A lone arginine projected from a helix of the target, beside small alanines and a nonpolar patch of leucine and phenylalanine. The target was a Pop8-like domain-containing protein of ribonucleases P/MRP from caridean shrimp, and the binder was a nanobody, numbered here sequentially along its chain. Structures and outcomes alike were computed rather than measured, with each change judged from its modelled interface.

Target sequence: MKELECRNWYMRVVMEYDQKILPCSMTASLVKFFMKSAITTLFGEISSAFPLDILKFDEESKEVIIRVPKDNYAKVRAALTLCSATMLEGAIIPIIYTVEQASSCLISLDGPQKQLA

Starting nanobody: QVQLQESGGGLVQAGGSLRLSCAASGTISSSYNMGWYRQAPGKQREWVAGILSDGLTIYADFVKGRFTISRDNAKNTVFLQMNSLKPEDTAVYYCNRFSPYGLEPDGPWGKGTQVTVSS

The two are predicted to dock like this:
């Protein structure tokens, strides 16, 4: 595979949720499950079968850095924007995502020099 | 009650193009997410394309880059540019706003506009 820099998009996302209603602490694995669930709800399982990687998750700030394939960025952005809740083990968990930055290039946490390409 | 009026359909040969318009009798503000849907005879209505309030566009997989949704907020109108049309695109096309929880329409349907693609 060629080393093309535009194969992925990176997003810094801030999550809003009530920790009290979760059965456990939010982990990177649970974040990925919630995001994948939002995409599946919106587009169905077949259309959402693409990799979504959690590169960093900060439980205190509730910030997460994710990486997705370029061709699936619009689906991910739409699913996160439209999401207000996710199902976990039969319970509805309210979750709001705010996409703070998106870039086709490597980004840094809180870096103002990262611009949307 | 907000009424949606679709127009721009017609008969076209395979490979041809059409541009659909969706005008509202009320306000379609930039705050709404808007979508196009279609229903072929004997089939369920299916989502085709969407444009979010922030301008992000999304498409069903069967579109495969052939359609483009756009919005003109000054004219309170949403468009669907349809290129490289195929006979399987034959359907009545509808627009609607959609709910904050998915792509399901969030209002009553208009009459739609018929698109017929001959082989």
């Amino acid at each position: 595979m060629k080393e093309l820099e535009c194969r992925n998009w990176y997003m810094r996302v801030v999550m809003e949720y009530d920790q009290k209603i979760l059965p456990c602490s939010m982990t990177a694995s649970l974040v990925k499950f919630f995001m994948k669930s939002a995409i599946t709800t919106l587009f169905g399982e077949i259309s959402s079968a693409f990799p979504l990687d959690i590169l960093k998750f900060d439980e205190e700030s509730k910030e997460v850095i994710i990486r997705v394939p370029k061709d699936n960025y619009a689906k991910v952005r739409a699913a996160l924007t439209l999401c207000s809740a996710t199902m976990l083990e039969g319970a509805i968990i309210p979750i709001i995502y705010t996409v703070e930055q998106a870039s086709s290039c490597l980004i840094s946490l809180d870096g103002p020099q990262k611009q949307l390409a | 009650q907000v009424q949606l009026q679709e127009s721009g359909g017609g008969l076209v040969q395979a490979g041809g193009s059409l541009r659909l318009s969706c005008a509202a009798s009320g306000t379609i503000s930039s705050s709404y997410n808007m979508g196009w849907y279609r229903q072929a005879p004997g089939k369920q209505r299916e989502w085709v394309a969407g444009i979010l309030s922030d301008g992000l566009t999304i498409y069903a997989d069967f579109v495969k880059g052939r359609f483009t949704i756009s919005r003109d907020n000054a004219k309170n109108t949403v468009f669907l540019q349809m290129n490289s049309l195929k006979p399987e695109d034959t359907a009545v096309y509808y627009c609607n706003r959609f709910s904050p929880y998915g792509l399901e329409p969030d209002g009553p349907w208009g009459k739609g506009t018929q698109v017929t693609v001959s082989s």

The arginine, target R77, formed a salt bridge with binder D54 in CDR2, while the binder's framework placed W47 against target F43 and D61 beside target K75. Each variant was compared with the parent sequence, meaning the best design up to that point.

The first variant, Y101F+L103Y, changed CDR3, where Y101 had rested on target S84 and L103 on target L42 and F43. It was predicted to bind more weakly. No reliable arrangement of the complex emerged, so the cost of removing one hydroxyl could not be separated from that of bringing a bulky phenol to the nonpolar patch.

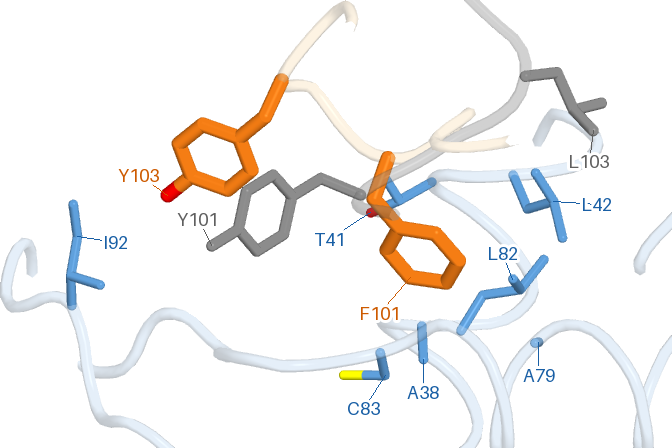
Y101F+L103Y near target L42, L82 and C83, with old side chains in gray, new ones in orange and target residues in blue. Dashes in these pictures mark polar contacts in a single prediction; the description keeps to bonds found in a majority of the models.

L56F+Y101R replaced a CDR2 leucine lying across target A74, R77 and A78, along with the tyrosine at target S84. The pair was predicted to impair binding severely. The model could not place the binder with confidence, and either the added ring or the added charge might have been responsible.

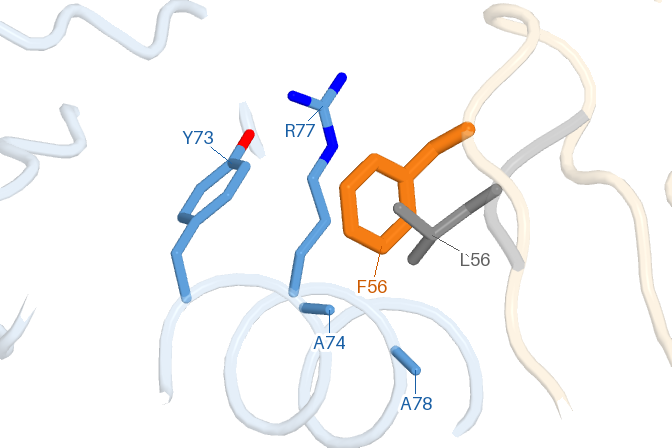
L56F beside target Y73, A74, R77 and A78.

In T57F+G102L+L103V, the old threonine had only grazed target A74, the glycine had skirted target L42 and L82, and the leucine had covered target L42 and F43. Much weaker binding was predicted, with no dependable pose. Losing glycine may have restricted the loop, and valine may have been too short to reach the patch.

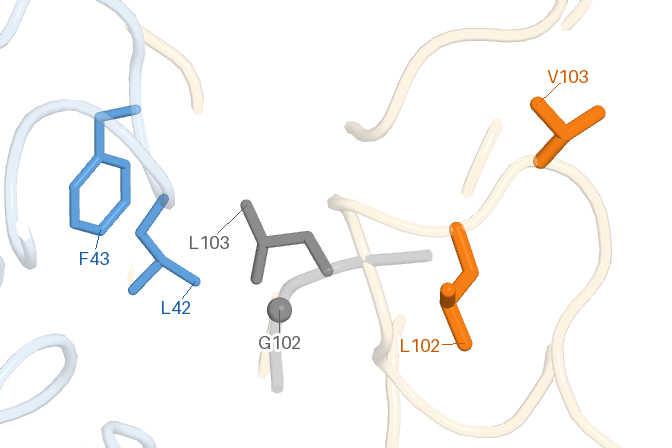
L103V+G102L overlaid on the parent's pose, near target L42 and F43.

T57P+I58F+Y101N altered the same threonine, the tyrosine at target S84, and a CDR2 isoleucine seated on target F43, A74 and A78. This variant was predicted to bind more tightly and became the parent sequence. F58 kept the isoleucine's partners and also reached target L82, while P57 and N101 made only glancing contact. Binder N33 settled against target L82, and binder L56 left target A78. A broad ring plausibly suited a surface floored by small alanines, although no substitution was tested alone.

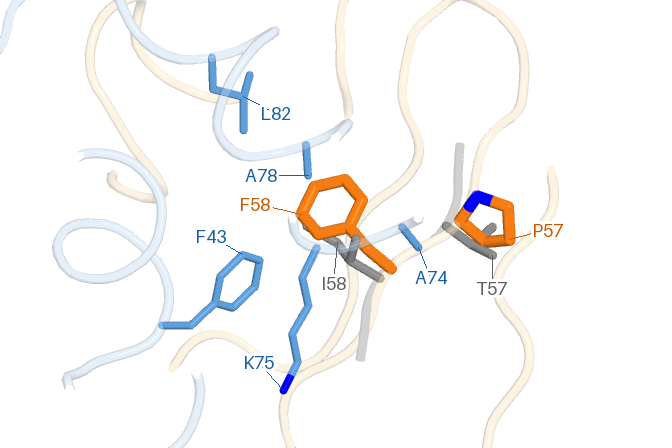
I58F+T57P with target F43, A74, K75, A78 and L82.

N33G+L52Y+L56F removed the CDR1 asparagine from target L82 and enlarged two CDR2 leucines: L52, on target R77, A78 and T81, and L56, on target Y73, A74 and R77. The combination was predicted to be very harmful. The binder's position became uncertain, perhaps because glycine gave up a contact or tyrosine crowded the helix.

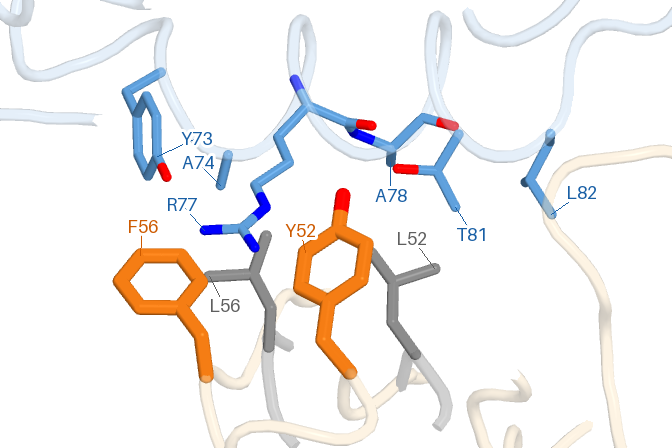
L52Y+L56F along target Y73, A74, R77, A78, T81 and L82.

L52H+P100I changed that same L52 and a CDR3 proline with no lasting target contact. It was predicted to bind far more weakly, and no convincing complex was found. Histidine is more polar and less pliable than leucine, while the proline may have mattered for loop shape.

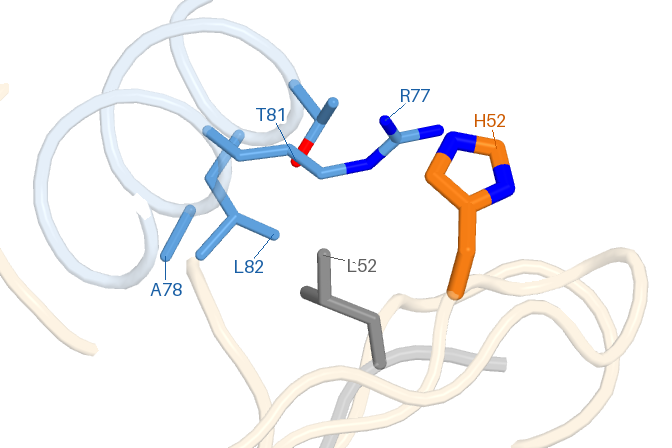
L52H facing target R77, A78, T81 and L82.

L56Q+F98R put polar side chains in place of the leucine on target Y73, A74 and R77 and the CDR3 phenylalanine on target L82. Binding was predicted to be greatly impaired. The pose was unresolved, but burying arginine against leucine would be expected to cost hydration with little in return.

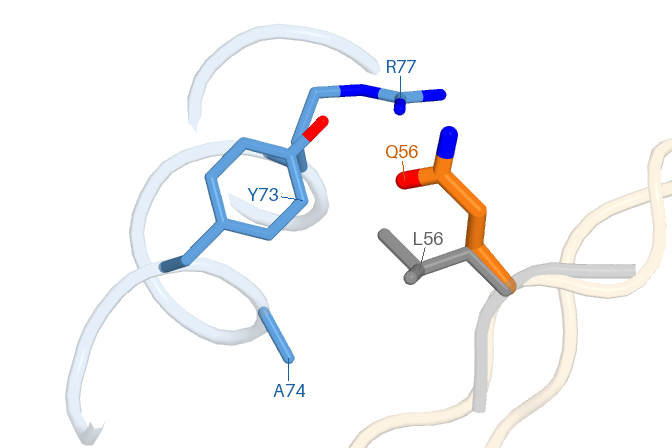
L56Q overlaid on the parent's pose, beside target Y73, A74 and R77.

D54W+P100Y exchanged the aspartate paired with target R77 and the noncontacting proline for aromatics. This too was predicted to be strongly harmful, and the binder found no settled position. Tryptophan can stack on arginine but cannot balance its charge, so the lost salt bridge was one likely cause.

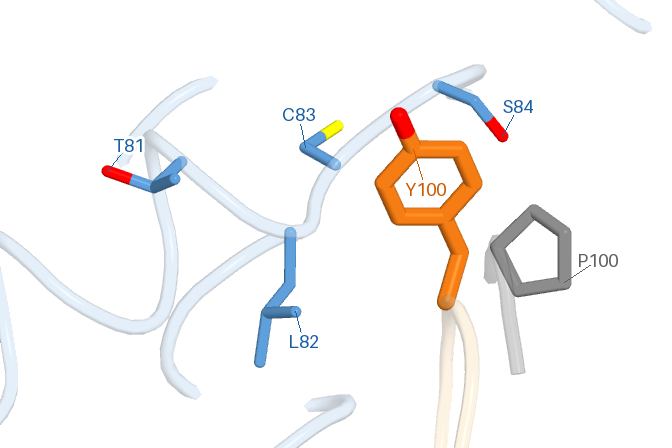
P100Y near target T81, L82, C83 and S84.

L52H+N101F combined histidine in place of the leucine on target R77, A78 and T81 with a ring in place of the asparagine that brushed target L82 and S84. Far weaker binding was predicted, again without a trustworthy structure. The recurrence cast suspicion on histidine at position 52, though each time it had a companion substitution.

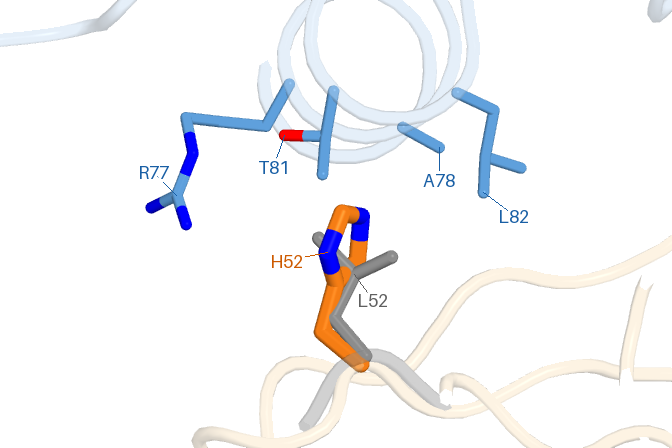
L52H overlaid on the parent's pose, with target R77, A78, T81 and L82.

L52F+L56F+L103F enlarged both CDR2 leucines on the R77 helix of the target, and the CDR3 leucine that now leaned on target L82. It was predicted to impair binding heavily. No clear docking arrangement remained. Because all these side chains stayed nonpolar, shape was a likelier problem than polarity.

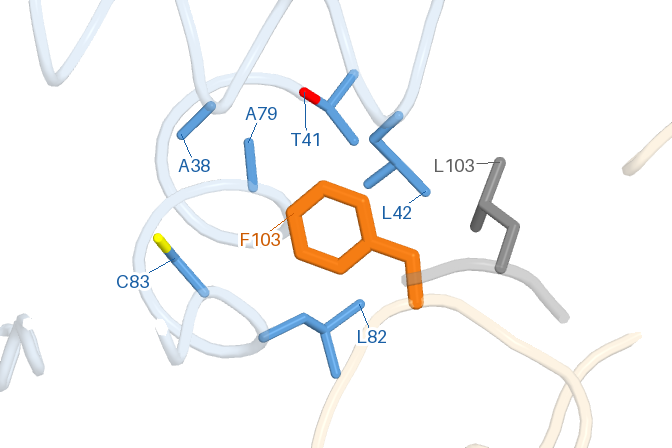
L103F among target A38, T41, L42, A79, L82 and C83.

P57R+F58Y replaced the proline at the edge of target A74 and added a hydroxyl to the ring covering target F43, A74, A78 and L82. The variant was predicted to bind much more weakly and could not be placed reliably. The hydroxyl may have lacked a partner on this nonpolar surface, or CDR2 may have missed the proline's rigidity.

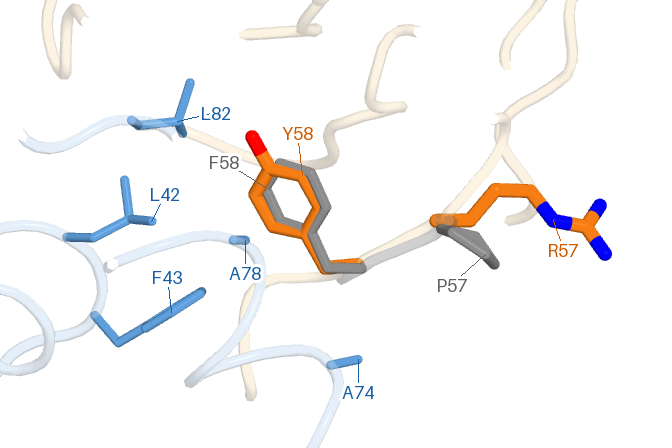
F58Y+P57R with target L42, F43, A74, A78 and L82.

L56E+F58L+Y59M changed the leucine on target Y73, A74 and R77, that same ring, and a tyrosine in slight contact with target F43. The predicted effect was very harmful. The binder moved to a different pose, with E56 hydrogen-bonded to target S29, L58 against target S29, L30 and F33, and M59 grazing target C24. Reducing the nonpolar surface of CDR2 may have loosened its hold on the original site.

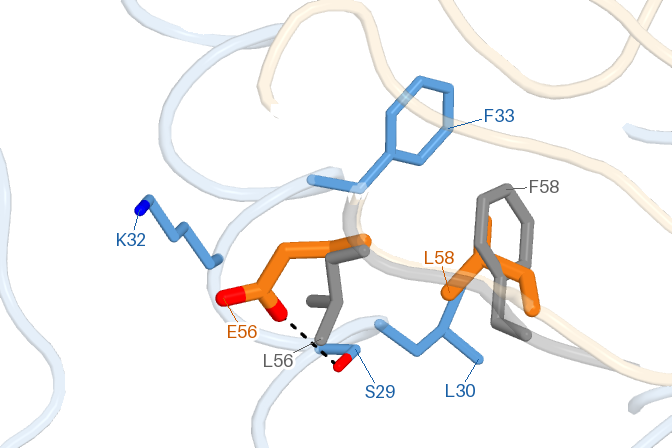
F58L+L56E near target S29, L30, K32 and F33, with the parent overlaid on the variant's pose.

D54Y+L103S replaced the salt-bridging partner of target R77 and the leucine on target L82. It was predicted to bind far more weakly. Y54 lay against R77 and hydrogen-bonded to it, and the S103 backbone bonded to that of L82. These contacts apparently did not make up for a charge pair and a nonpolar side chain.

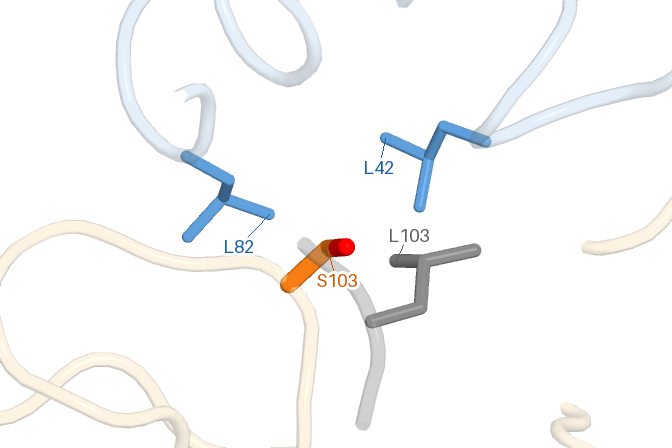
L103S near target L42 and L82, with the parent overlaid on the variant's pose.

Y32D+L56F changed a CDR1 tyrosine with no persistent target contact and the leucine on target Y73, A74 and R77. The pair was predicted to improve binding and was carried forward. F56 kept the same partners, and D32 stayed clear of the target. Binder L52 lost contact with target A78, but binder N101 gained hydrogen bonds to the backbone of target L82, S84 and A85, suggesting a better-seated CDR3. Phenylalanine at position 56 was thus tolerated here, so its earlier setbacks may have reflected the accompanying substitutions. Credit for the gain could not be divided.

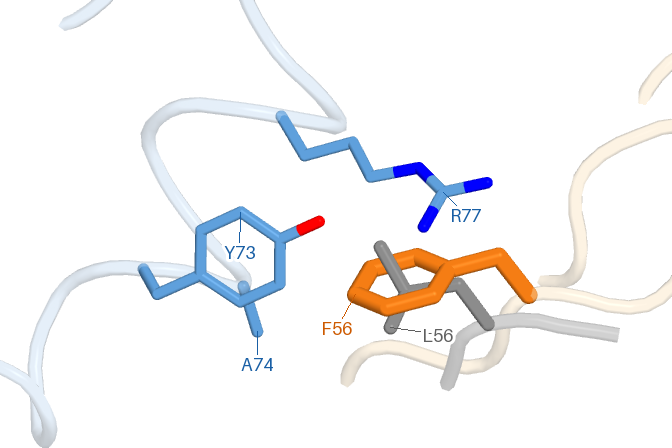
L56F against target Y73, A74 and R77.

P57W+G102S replaced two residues that made only light contact, the proline with target A74 and the glycine with target L42 and L82. Binding was predicted to be impaired. W57 reached Q115, L116 and A117 at the target's C-terminus, S102 kept the glycine's light contacts, and binder L52 regained target A78. The contacts did not explain the loss, though both substitutions removed residues with unusual backbone preferences.

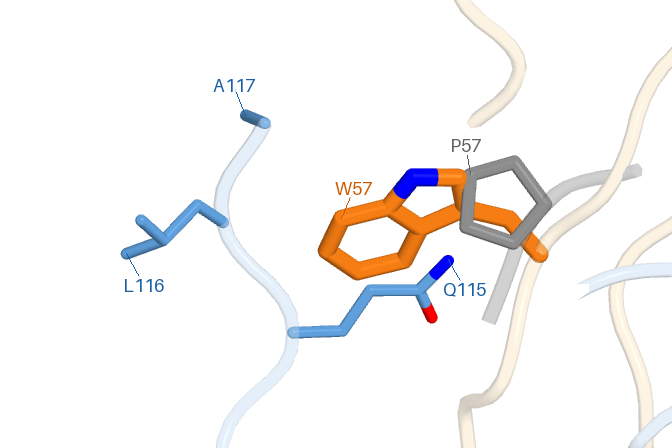
P57W beside target Q115, L116 and A117.

S31I+N33H altered CDR1, where the serine had no stable target contact and the asparagine rested on target L82. It was predicted to be helpful and became the parent sequence. I31 remained away from the target, and H33 stayed on L82. The imidazole may have covered the leucine better, but an indirect effect of I31 was also possible.

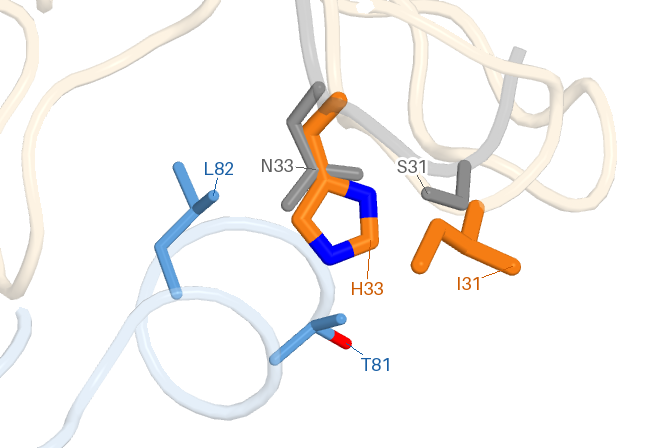
N33H+S31I near target T81 and L82.

The best design overall carried S31I+Y32D+N33H+L56F+T57P+I58F+Y101N. It had a confidently modelled interface and was predicted to bind far more tightly than the starting nanobody.

Final nanobody: QVQLQESGGGLVQAGGSLRLSCAASGTISSIDHMGWYRQAPGKQREWVAGILSDGFPFYADFVKGRFTISRDNAKNTVFLQMNSLKPEDTAVYYCNRFSPNGLEPDGPWGKGTQVTVSS

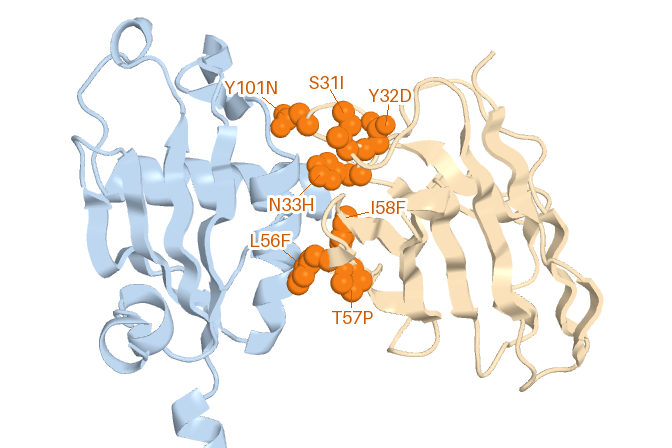
The final complex, with the target in pale blue, the binder in pale orange and side chains that differ from the start as orange spheres.

The predictions favored a nonpolar center with polar anchors at its rim. Binder F58 spanned target F43, A78 and L82, and binder F56 lay along target Y73, A74 and R77. Target L82 was further enclosed by binder H33, L52 and F98, while binder L103 covered target L42 and F43, with the unvaried W47 also on F43. At the rim, binder D54 and the unvaried D61 paired with target R77 and K75, and the small polar N101 of the binder bonded to the target backbone at L82, S84 and A85.

The predictions disfavored variants that put rings at binder position 52, replaced L103, gave up the charge at 54, made 56, 58 or 98 more polar, or removed P57, P100 or G102. Since substitutions always came in groups, these preferences remained inferences. On the whole, the models favored phenylalanine over the target's alanines and leucine retained on either side, with the salt bridges and the loop prolines and glycine left intact.